Researcher: The target is an SseB family protein from an unclassified Streptomyces, possibly just one domain: MLGEFRRTAVLVPIDPYGGLWSAHQGGVRWICAFSNEETLARFARTLEDAHRTWEYRTILGARLLDVLVPKLGVPAGVALDAGSEEGVLFPPVEGVVPASAVVDLGGGK

The starting binder is an antibody Fv, numbered sequentially along each chain: VH: QVQLVQSGAEVKKPGSSVKVSCKTSGGRFSNALINWVRQAPGQGPEWMGRVYISVDYVNYAQKFQGRITITADKSTSTAYMELSSLTSEDTAIYYCARSSLAVPPFGLGYWGQGTLVTVSS VL: QSVLTQPPSASGTPGQRVTISCSGSSSNIGSDGVNWYQHLPGTAPKLLMSSNNKRPSGVPARFSGSKSGTSASLAISGLRSEDEADYYCASVDYSGYSTVFGGGTKLTVL

In silico complex, binder last:
């Protein structure tokens, strides 16, 4: 799962301020990423409001986790295909993001 | 459609352990976020932990740290919760629940039928 | 004690509007969304409301929710006998990244 995601190019919407579109939930900022335009469109419909045009960038999953998440400077992860029952979360934990971006989510061994 | 089927009721002695299974069907198990919640008689639900199957990461409630183990077997699409050092206070119905990633994420959209665990001497 | 506070019971007659409150803190409801669950005796719990006010598919429009500050509310309009159930609020507690629940409200339809 993680390895497959890391090798996959995904669509990341751009917010009006030129940053990565994200949602905050549970103390974590979730960068929203999409497998294709169909899954992005499905998510867009759940937001309502008139979305004139979805600007997005195509980003490798590994770059999203290893470079962009750490740059946010806050607890952050990736939500792939939110708005779909096939969606998946990549939380900011050891083995998923670089050590500088890891957050203790109360995990155990 | 997603379905979760749990193992049957158990009667346990104090000091022993219990391992409850949660077999899932429908949906993609490798993407699942499986939670464990219990409800003791006369009390509200109590979250015990969750496993991010996509990354094999487990998040335990502080109260259970040290005596709970949550695992998953991708080959059988089954999650497990094992609770050790049981006391009568652990008598409860134990549920597994899968998070729905419809907007917003983290709602427990799909629940197992529950497993009654009774701890008595 | 449950982390979130709910009244232990509520009641109404068919057709009435009833509300169920849920009180938390800045580390949970104040920082995150609230979910509601309906638990009918002898069945599994059902997600009734997500993200404060979003109804999952199949939930009647007479169910609505709101959040203000560290408190949330579930409202049921046009009350029906089948609405008799236990109702639980839940949120994620930011300080520990844990799911927290209310103690539940037993709704009786008179």
């Amino acid at each position: 799962m993680l390895g497959e995601f890391r090798r996959t190019a995904v669509l990341v919407p751009i917010d009006p301020y030129g940053g990565l579109w994200s949602a905050h939930q549970g103390g974590v900022r979730w960068i929203c990423a999409f497998s294709n335009e169909e899954t992005l469109a499905r998510f867009a419909r759940t937001l309502e409001d008139a979305h004139r045009t979805w600007e997005y960038r195509t980003i490798l999953g590994a770059r999203l986790l290893d470079v962009l998440v750490p740059k946010l400077g806050v607890p952050a992860g990736v939500a792939l295909d939110a708005g779909s029952e096939e969606g998946v979360l990549f939380p900011p934990v050891e083995g998923v993001v670089p050590a500088s971006a890891v957050v203790d989510l109360g995990g155990g061994k | 459609q997603v379905q979760l089927v749990q193992s049957g009721a158990e009667v346990k002695k104090p000091g022993s352990s219990v391992k409850v299974s949660c077999k899932t069907s429908g949906g993609r198990f490798s993407n699942a976020l499986i939670n464990w919640v219990r409800q003791a008689p006369g009390q509200g639900p109590e979250w015990m932990g969750r496993v991010y199957i996509s990354v094999d990461y487990v998040n335990y409630a502080q109260k259970f740290q040290g005596r709970i183990t949550i695992t998953a077997d991708k080959s059988t699409s089954t999650a497990y919760m094992e609770l050790s050092s049981l006391t009568s206070e652990d008598t409860a119905i134990y549920y597994c629940a899968r998070s729905s990633l419809a907007v917003p994420p983290f709602g427990l959209g799909y629940w197992g039928q529950g497993t009654l665990v009774t701890v008595s001497s | 004690q449950s982390v979130l506070t709910q009244p232990p019971s509520a009641s109404g007659t068919p057709g009435q509007r009833v509300t169920i409150s849920c009180s938390g803190s800045s580390s949970n409801i104040g920082s995150d969304g609230v979910n509601w669950y309906q638990h009918l005796p002898g069945t599994a719990p059902k997600l009734l409301m997500s993200s404060n006010n979003k109804r999952p598919s199949g939930v009647p429009a007479r169910f609505s929710g709101s959040k203000s500050g560290t408190s949330a509310s579930l409202a049921i309009s046009g009350l029906r006998s089948e609405d008799e159930a236990d109702y639980y609020c839940a949120s994620v507690d930011y300080s520990g990244y844990s799911t927290v629940f209310g103690g539940g409200t037993k709704l009786t339809v008179l």

Where does it sit?

Modeller: Heavy-chain CDR-H2 covers the target's L89 to V96 and its tail around L105. CDR-H3 meets the G83 to L89 stretch, and the light chain faces the Q25 to G27 turn. All structures and effects here come from prediction, with no experimental confirmation.

Researcher: Take heavy-chain V to L at position 55 and S to N at 100. The valine rests on target F90, P91 and V96, and the serine hydrogen-bonds to E85. Does this mutant bind worse than the start?

Modeller: Yes, far worse in the prediction. No reliable pose emerges, so neither swap can be singled out.

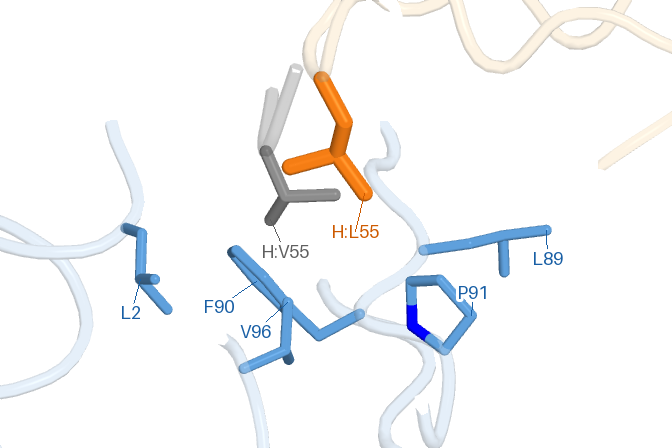
Heavy-chain V to L at 55 beside target F90, P91 and V96, with the old side chain gray, the new one orange and the target blue. Throughout, dashed lines are the polar contacts of just the one model drawn; a bond that most other predictions lack is treated as absent in the text.

Researcher: Next are heavy-chain Y to L at 52 and L to F at 101, with light-chain Y to F at 97. Y52 touches target L89 and P91, L101 lies along G87 to L89, and Y97 spans G26 to V28 and V103 to L105. What is the impact?

Modeller: Strongly negative, by prediction. Both heavy-chain positions keep their partners, but light-chain F97 reaches fewer, and heavy-chain S54 and Y60 lose hydrogen bonds to the target's backbone. The combination may unseat CDR-H2.

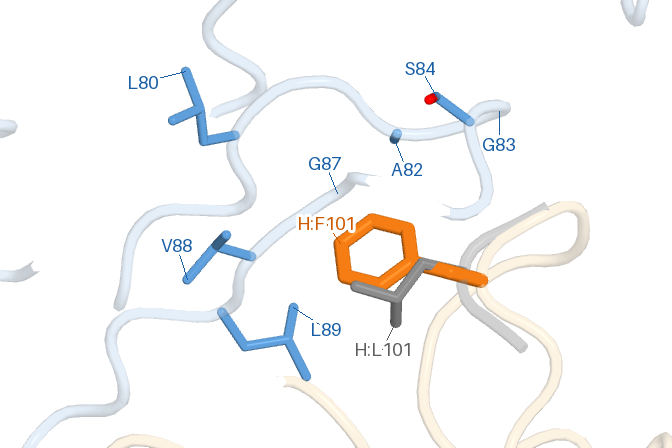
Heavy-chain L to F at 101 beside target A82 and G87 to L89.

Researcher: Rank heavy-chain L to N at 101 alone against the start. Besides its packing, that leucine makes a backbone hydrogen bond to target G83.

Modeller: The start is predicted to bind more strongly. Asparagine only grazes target S84, losing both the packing and the bond. A polar amide probably suits the greasy V88 and L89 patch poorly.

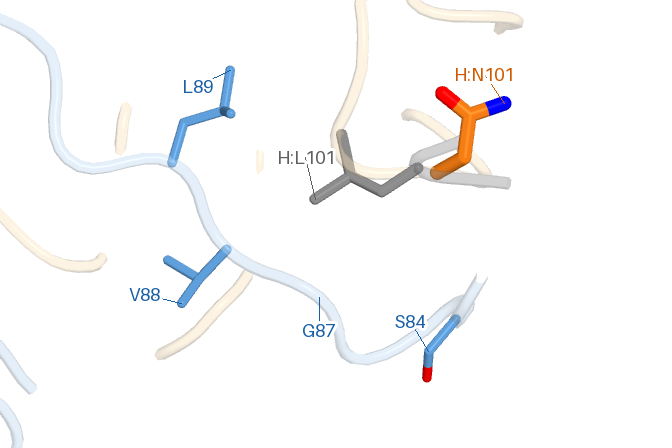
Heavy-chain L to N at 101 beside target S84, V88 and L89.

Researcher: Consider heavy-chain L to P at 33 and Y to D at 57, plus light-chain Y to I at 94. These respectively graze target L89, contact V93, L105 and G107, and lie against G26 and G27. Is binding worse?

Modeller: Yes, predicted worse. P33 settles on target L89 and D57 forms a salt bridge with target K109, but D57 gives up L105 and G107, and I94 hardly reaches the turn. The new charge pair may not repay the lost ring contacts.

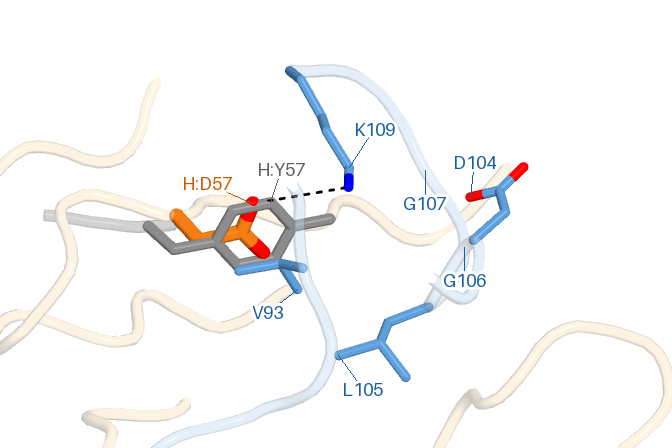
Heavy-chain Y to D at 57 beside target V93, L105 and K109.

Researcher: Heavy-chain S100 and Y110 both hydrogen-bond to target E85, while light-chain Y97 bridges turn and tail. What is the effect of S to I at 100, Y to R at 110 and Y to R at 97?

Modeller: Most likely negative. R110 pairs with target E85, but I100 finds no stable partner, and R97 keeps only G26 and L105. Those losses plausibly outweigh the salt bridge.

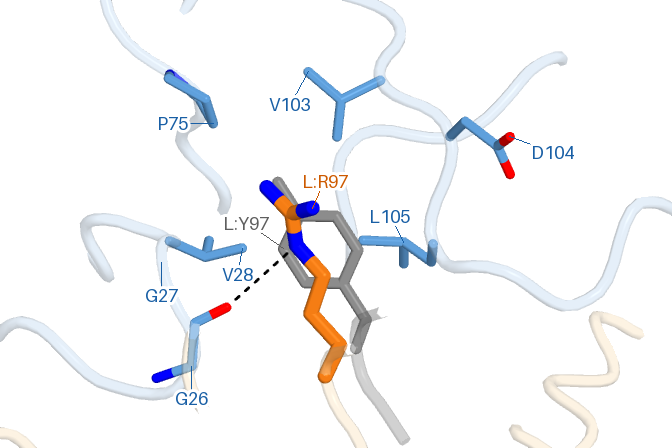
Light-chain Y to R at 97 beside target G26, V28 and L105.

Researcher: Rank heavy-chain R to K at 28 with light-chain Y to S at 94 against the start. The arginine skims target E86, and the tyrosine covers G26 and G27.

Modeller: The mutant is predicted to be stronger and becomes the current lead. K28 still skims E86, S94 touches G26, and heavy-chain P104 reaches target Q25, though two hydrogen bonds vanish elsewhere. The contacts don't explain the gain.

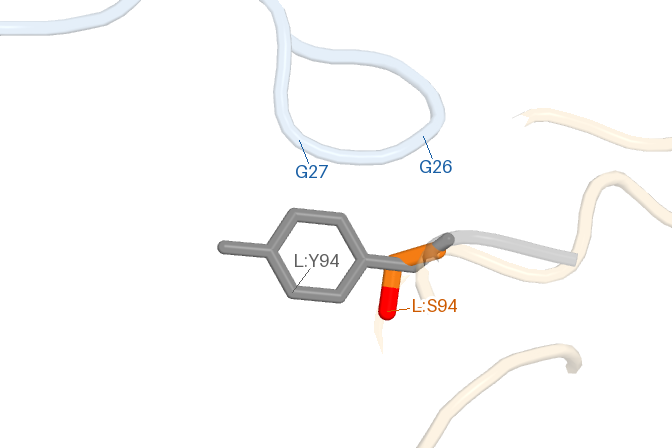
Light-chain Y to S at 94 beside target G26 and G27.

Researcher: On that lead, take heavy-chain Y to F at 52, over target L89 and P91, and light-chain D to N at 32, which touches Q25 and hydrogen-bonds to the G26 backbone. Is it worse?

Modeller: Yes, it is modelled as weaker. F52 keeps both partners, while N32 slips to the edge of the turn, making it the likelier cause.

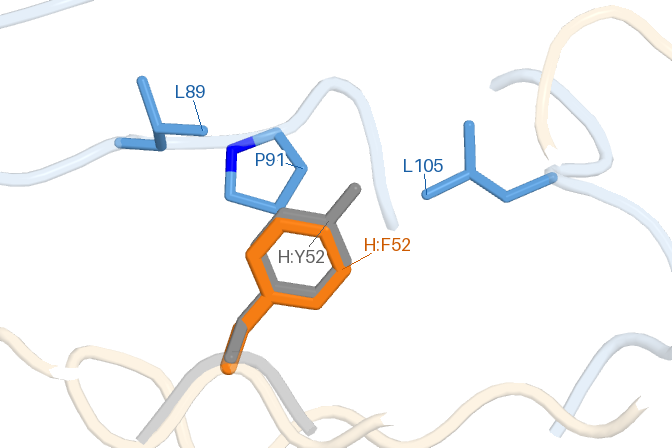
Heavy-chain Y to F at 52 beside target L89 and P91.

Researcher: Now heavy-chain V to L at 58 and L to W at 101, with light-chain V to S at 92. V58 bonds backbone to backbone with target G108, L101 lines G87 to L89, and V92 touches Q25. What is the impact?

Modeller: Negative, the prediction suggests. L58 and W101 both touch more of the target, but light-chain S92 and heavy-chain P105 no longer rest on Q25. Added bulk may not compensate for loosening the turn.

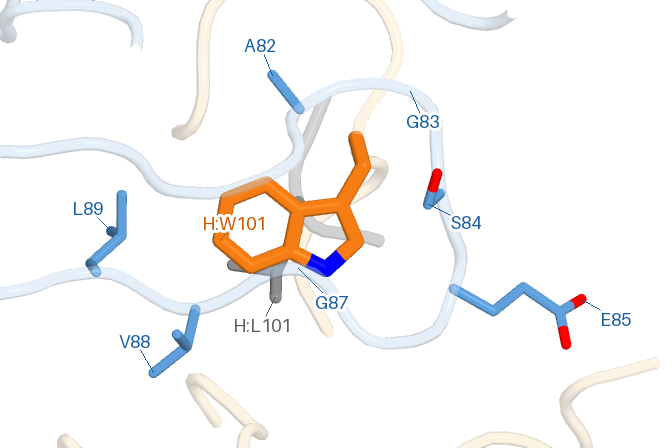
Heavy-chain L to W at 101 beside target A82 to E85 and G87 to L89.

Researcher: How does light-chain D to N at 32, facing target Q25 and G26, rank by itself?

Modeller: The current lead is predicted to bind more strongly. N32 keeps the G26 hydrogen bond but leaves Q25, as do heavy-chain P104 and P105. The aspartate seems to help seat Q25, and this swap could account for the earlier pair's decline.

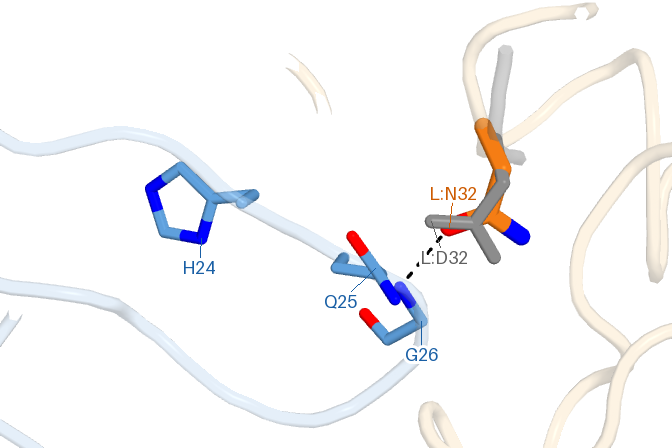
Light-chain D to N at 32 beside target Q25 and G26.

Researcher: Combine heavy-chain Y to F at 52 with light-chain V to M at 92 and Y to W at 97. They start on target L89 and P91, on Q25, and on G26 to V28 plus L105, respectively. Is binding worse?

Modeller: No, the predictions are comparable, so the lead stays. F52 holds its contacts, M92 adds G26, and W97 hydrogen-bonds to the G26 backbone and reaches W30. These substitutes appear tolerated together.

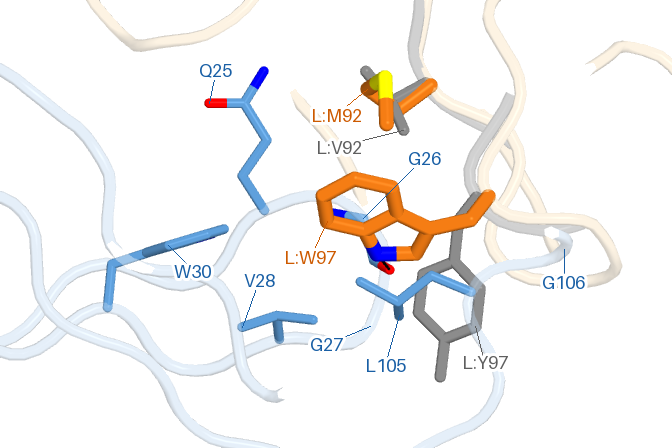
Light-chain Y to W at 97 and V to M at 92 beside target Q25, G26, W30 and L105.

Researcher: What about heavy-chain V to F at 55, against target F90, P91 and V96, together with Y to H at 110, which hydrogen-bonds to E85?

Modeller: The expected effect is strongly negative. F55 keeps its partners, but neighbouring Y52 and S54 lose target L89, and H110 scarcely meets E85. Both mutants that enlarge position 55 fare badly, hinting at tight space, though each also alters a partner of E85.

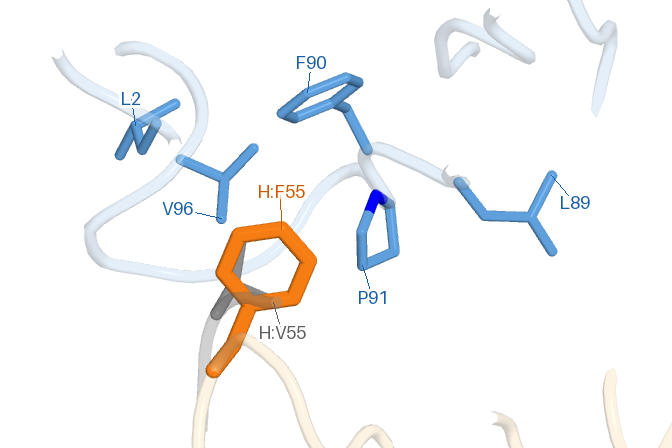
Heavy-chain V to F at 55 beside target F90, P91 and V96.

Researcher: Rank light-chain G to P at 33 against the current lead. The glycine has no lasting target contact.

Modeller: They look equivalent in the prediction, and the swap isn't kept. Proline meets target Q25 while heavy-chain P104 leaves it, perhaps an even trade.

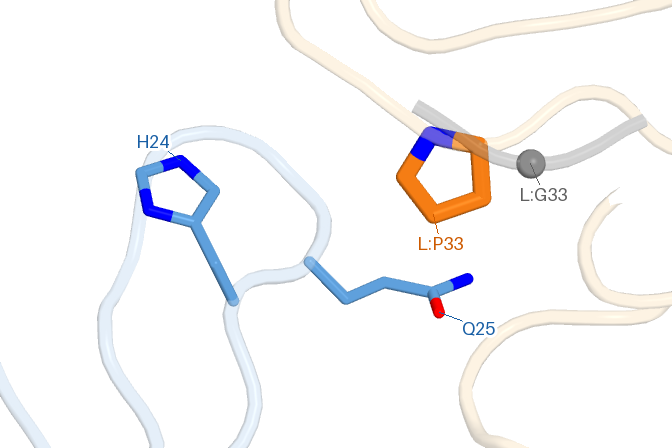
Light-chain G to P at 33 beside target H24 and Q25.

Researcher: Take heavy-chain S to D at 100 and V to I at 103, with light-chain S to Y at 94. S100 now just brushes target E85, V103 nestles among A23, C32, F43 and A82, and S94 touches G26. Is it worse?

Modeller: Yes, far worse as modelled. Y94 shifts to G27, and neither D100 nor I103 holds a contact. Aspartate may repel E85, and isoleucine may overfill the valine's niche.

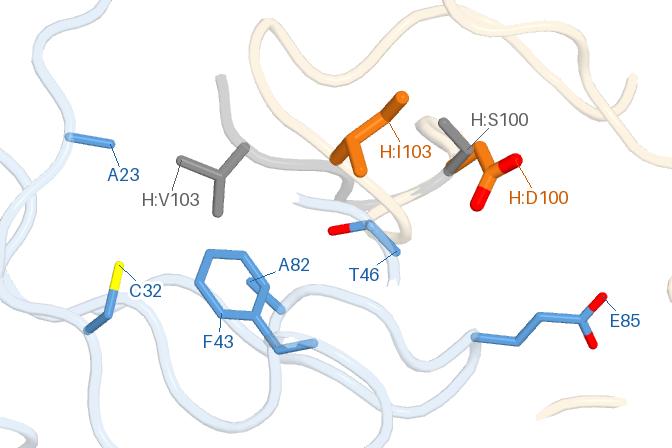
Heavy-chain V to I at 103 and S to D at 100 beside target A23, C32, F43, A82 and E85.

Researcher: Heavy-chain F106 lies against target Q25 and hydrogen-bonds to it through its backbone. How would you describe F to L at 106?

Modeller: Most likely negative. Leucine loses the bond and only skims Q25, so the flat ring probably supports that glutamine better.

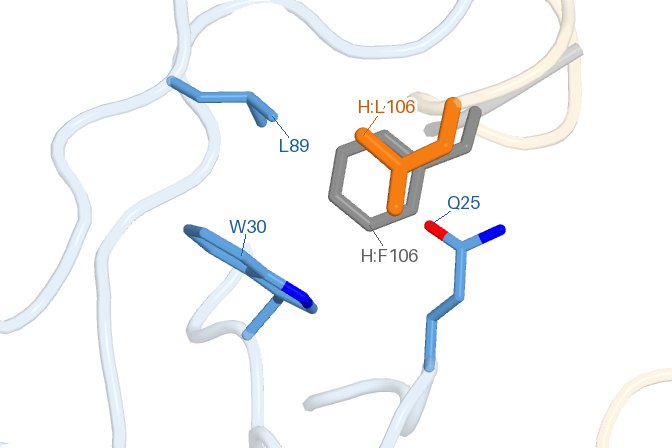
Heavy-chain F to L at 106 beside target Q25, W30 and L89.

Researcher: Rank three light-chain swaps together: V to I at 92, S to Y at 94 and Y to F at 97. These touch target Q25, G26, and G26 to V28 plus L105, respectively.

Modeller: The current lead is predicted to be stronger. I92 adds G26, Y94 stays on it and F97 drops G27. Such small shifts explain little, though restoring Y94 may undo part of the earlier gain.

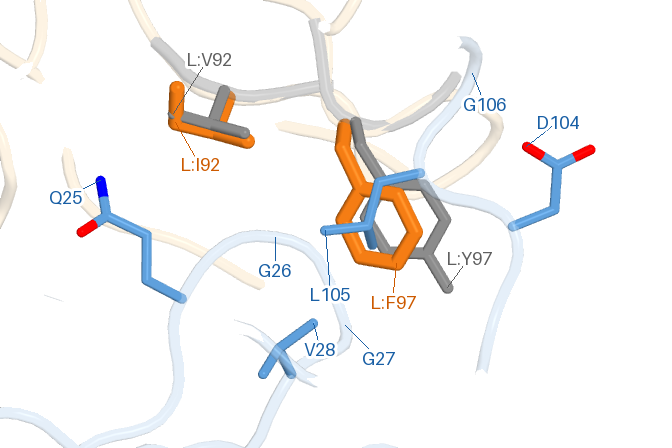
Light-chain Y to F at 97 and V to I at 92 beside target Q25 to V28 and L105.

Researcher: Is heavy-chain V to A at 58 worse? The valine's backbone hydrogen-bonds to target G108.

Modeller: No, it is predicted to be better and becomes the current lead. Alanine loses that bond, but heavy-chain S100 regains target E85 and F106 reaches A82. The benefit may be indirect, through a small change in seating.

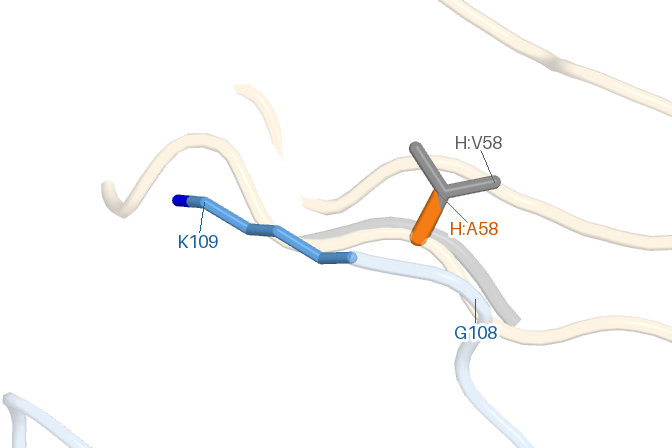
Heavy-chain V to A at 58 beside target G108 and K109.

Researcher: Add heavy-chain P to L at 105 and G to K at 109, with light-chain G to P at 33. The proline touches target Q25, and neither glycine holds a contact. What is the impact?

Modeller: Positive by prediction, making this the current lead. Heavy-chain L105 packs against target Q25, W30 and L89, and its backbone hydrogen-bonds to Q25, perhaps using the NH that proline lacks. K109 forms a salt bridge with target E85, and P33 meets Q25. Since P33 alone looks neutral on the previous lead, the heavy-chain pair probably matters more.

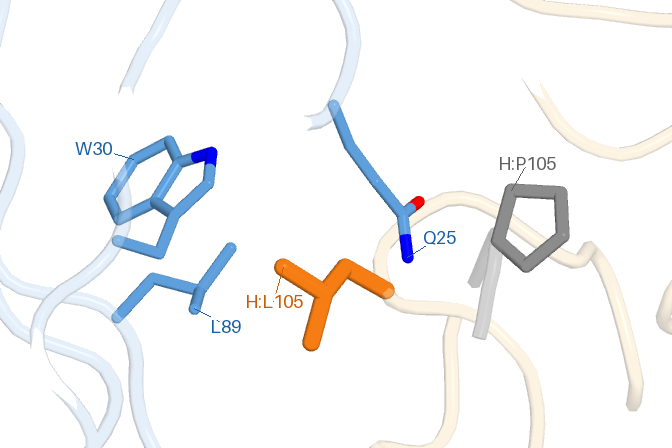
Heavy-chain P to L at 105 beside target Q25, W30 and L89, with the old binder laid onto the new pose.

Researcher: Rank heavy-chain K to N at 28 with L to I at 101 against that. K28's backbone now bonds to target E86, and L101 contacts A82, G83 and G87 to L89.

Modeller: Their predicted binding is about equal, so the lead stays. N28 loses its bond, while I101 keeps everything except A82. A similarly sized nonpolar side chain seems sufficient there.

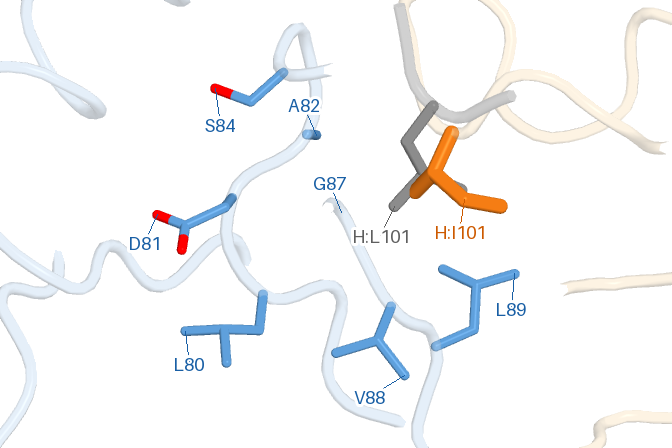
Heavy-chain L to I at 101 beside target A82 and G87 to L89.

Researcher: Which design comes out best overall?

Modeller: The one carrying heavy-chain K28, A58, L105 and K109 with light-chain P33 and S94. It has a confident modelled interface and is predicted to bind far better than the start: VH: QVQLVQSGAEVKKPGSSVKVSCKTSGGKFSNALINWVRQAPGQGPEWMGRVYISVDYANYAQKFQGRITITADKSTSTAYMELSSLTSEDTAIYYCARSSLAVPLFGLKYWGQGTLVTVSS VL: QSVLTQPPSASGTPGQRVTISCSGSSSNIGSDPVNWYQHLPGTAPKLLMSSNNKRPSGVPARFSGSKSGTSASLAISGLRSEDEADYYCASVDSSGYSTVFGGGTKLTVL

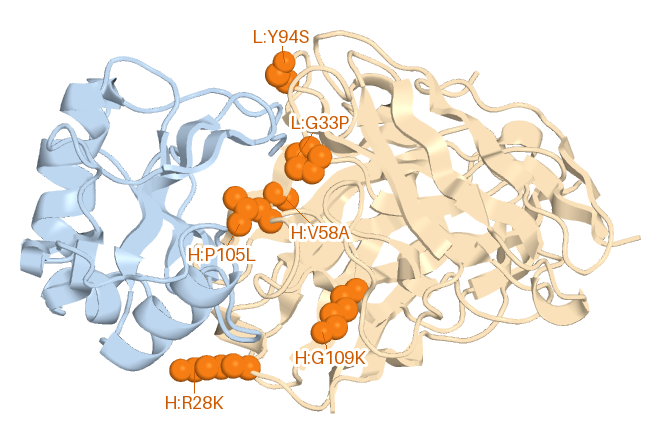
The whole final complex, with the target pale blue, the binder pale orange and side chains that differ from the start as orange spheres.

Researcher: What does this target want from a binder?

Modeller: The predictions favor nonpolar cover over the target's V88 to P91, from heavy-chain leucine or isoleucine at 101, an aromatic at 52 and valine at 55. Target Q25 and W30 suit heavy-chain L105 and F106, with light-chain D32 holding the turn. Heavy-chain Y57 and a light-chain aromatic at 97 cover the tail. The acidic E85 and E86 suit donors and positive charges: heavy-chain S100, Y110, K109 and R98. Small residues are favored at heavy-chain 58 and possibly light-chain 94.

Single swaps argue against asparagine at heavy-chain 101 or light-chain 32, and leucine at heavy-chain 106. Combined swaps warn, less firmly, against extra bulk at heavy-chain 55 or 103 and an acid beside target E85.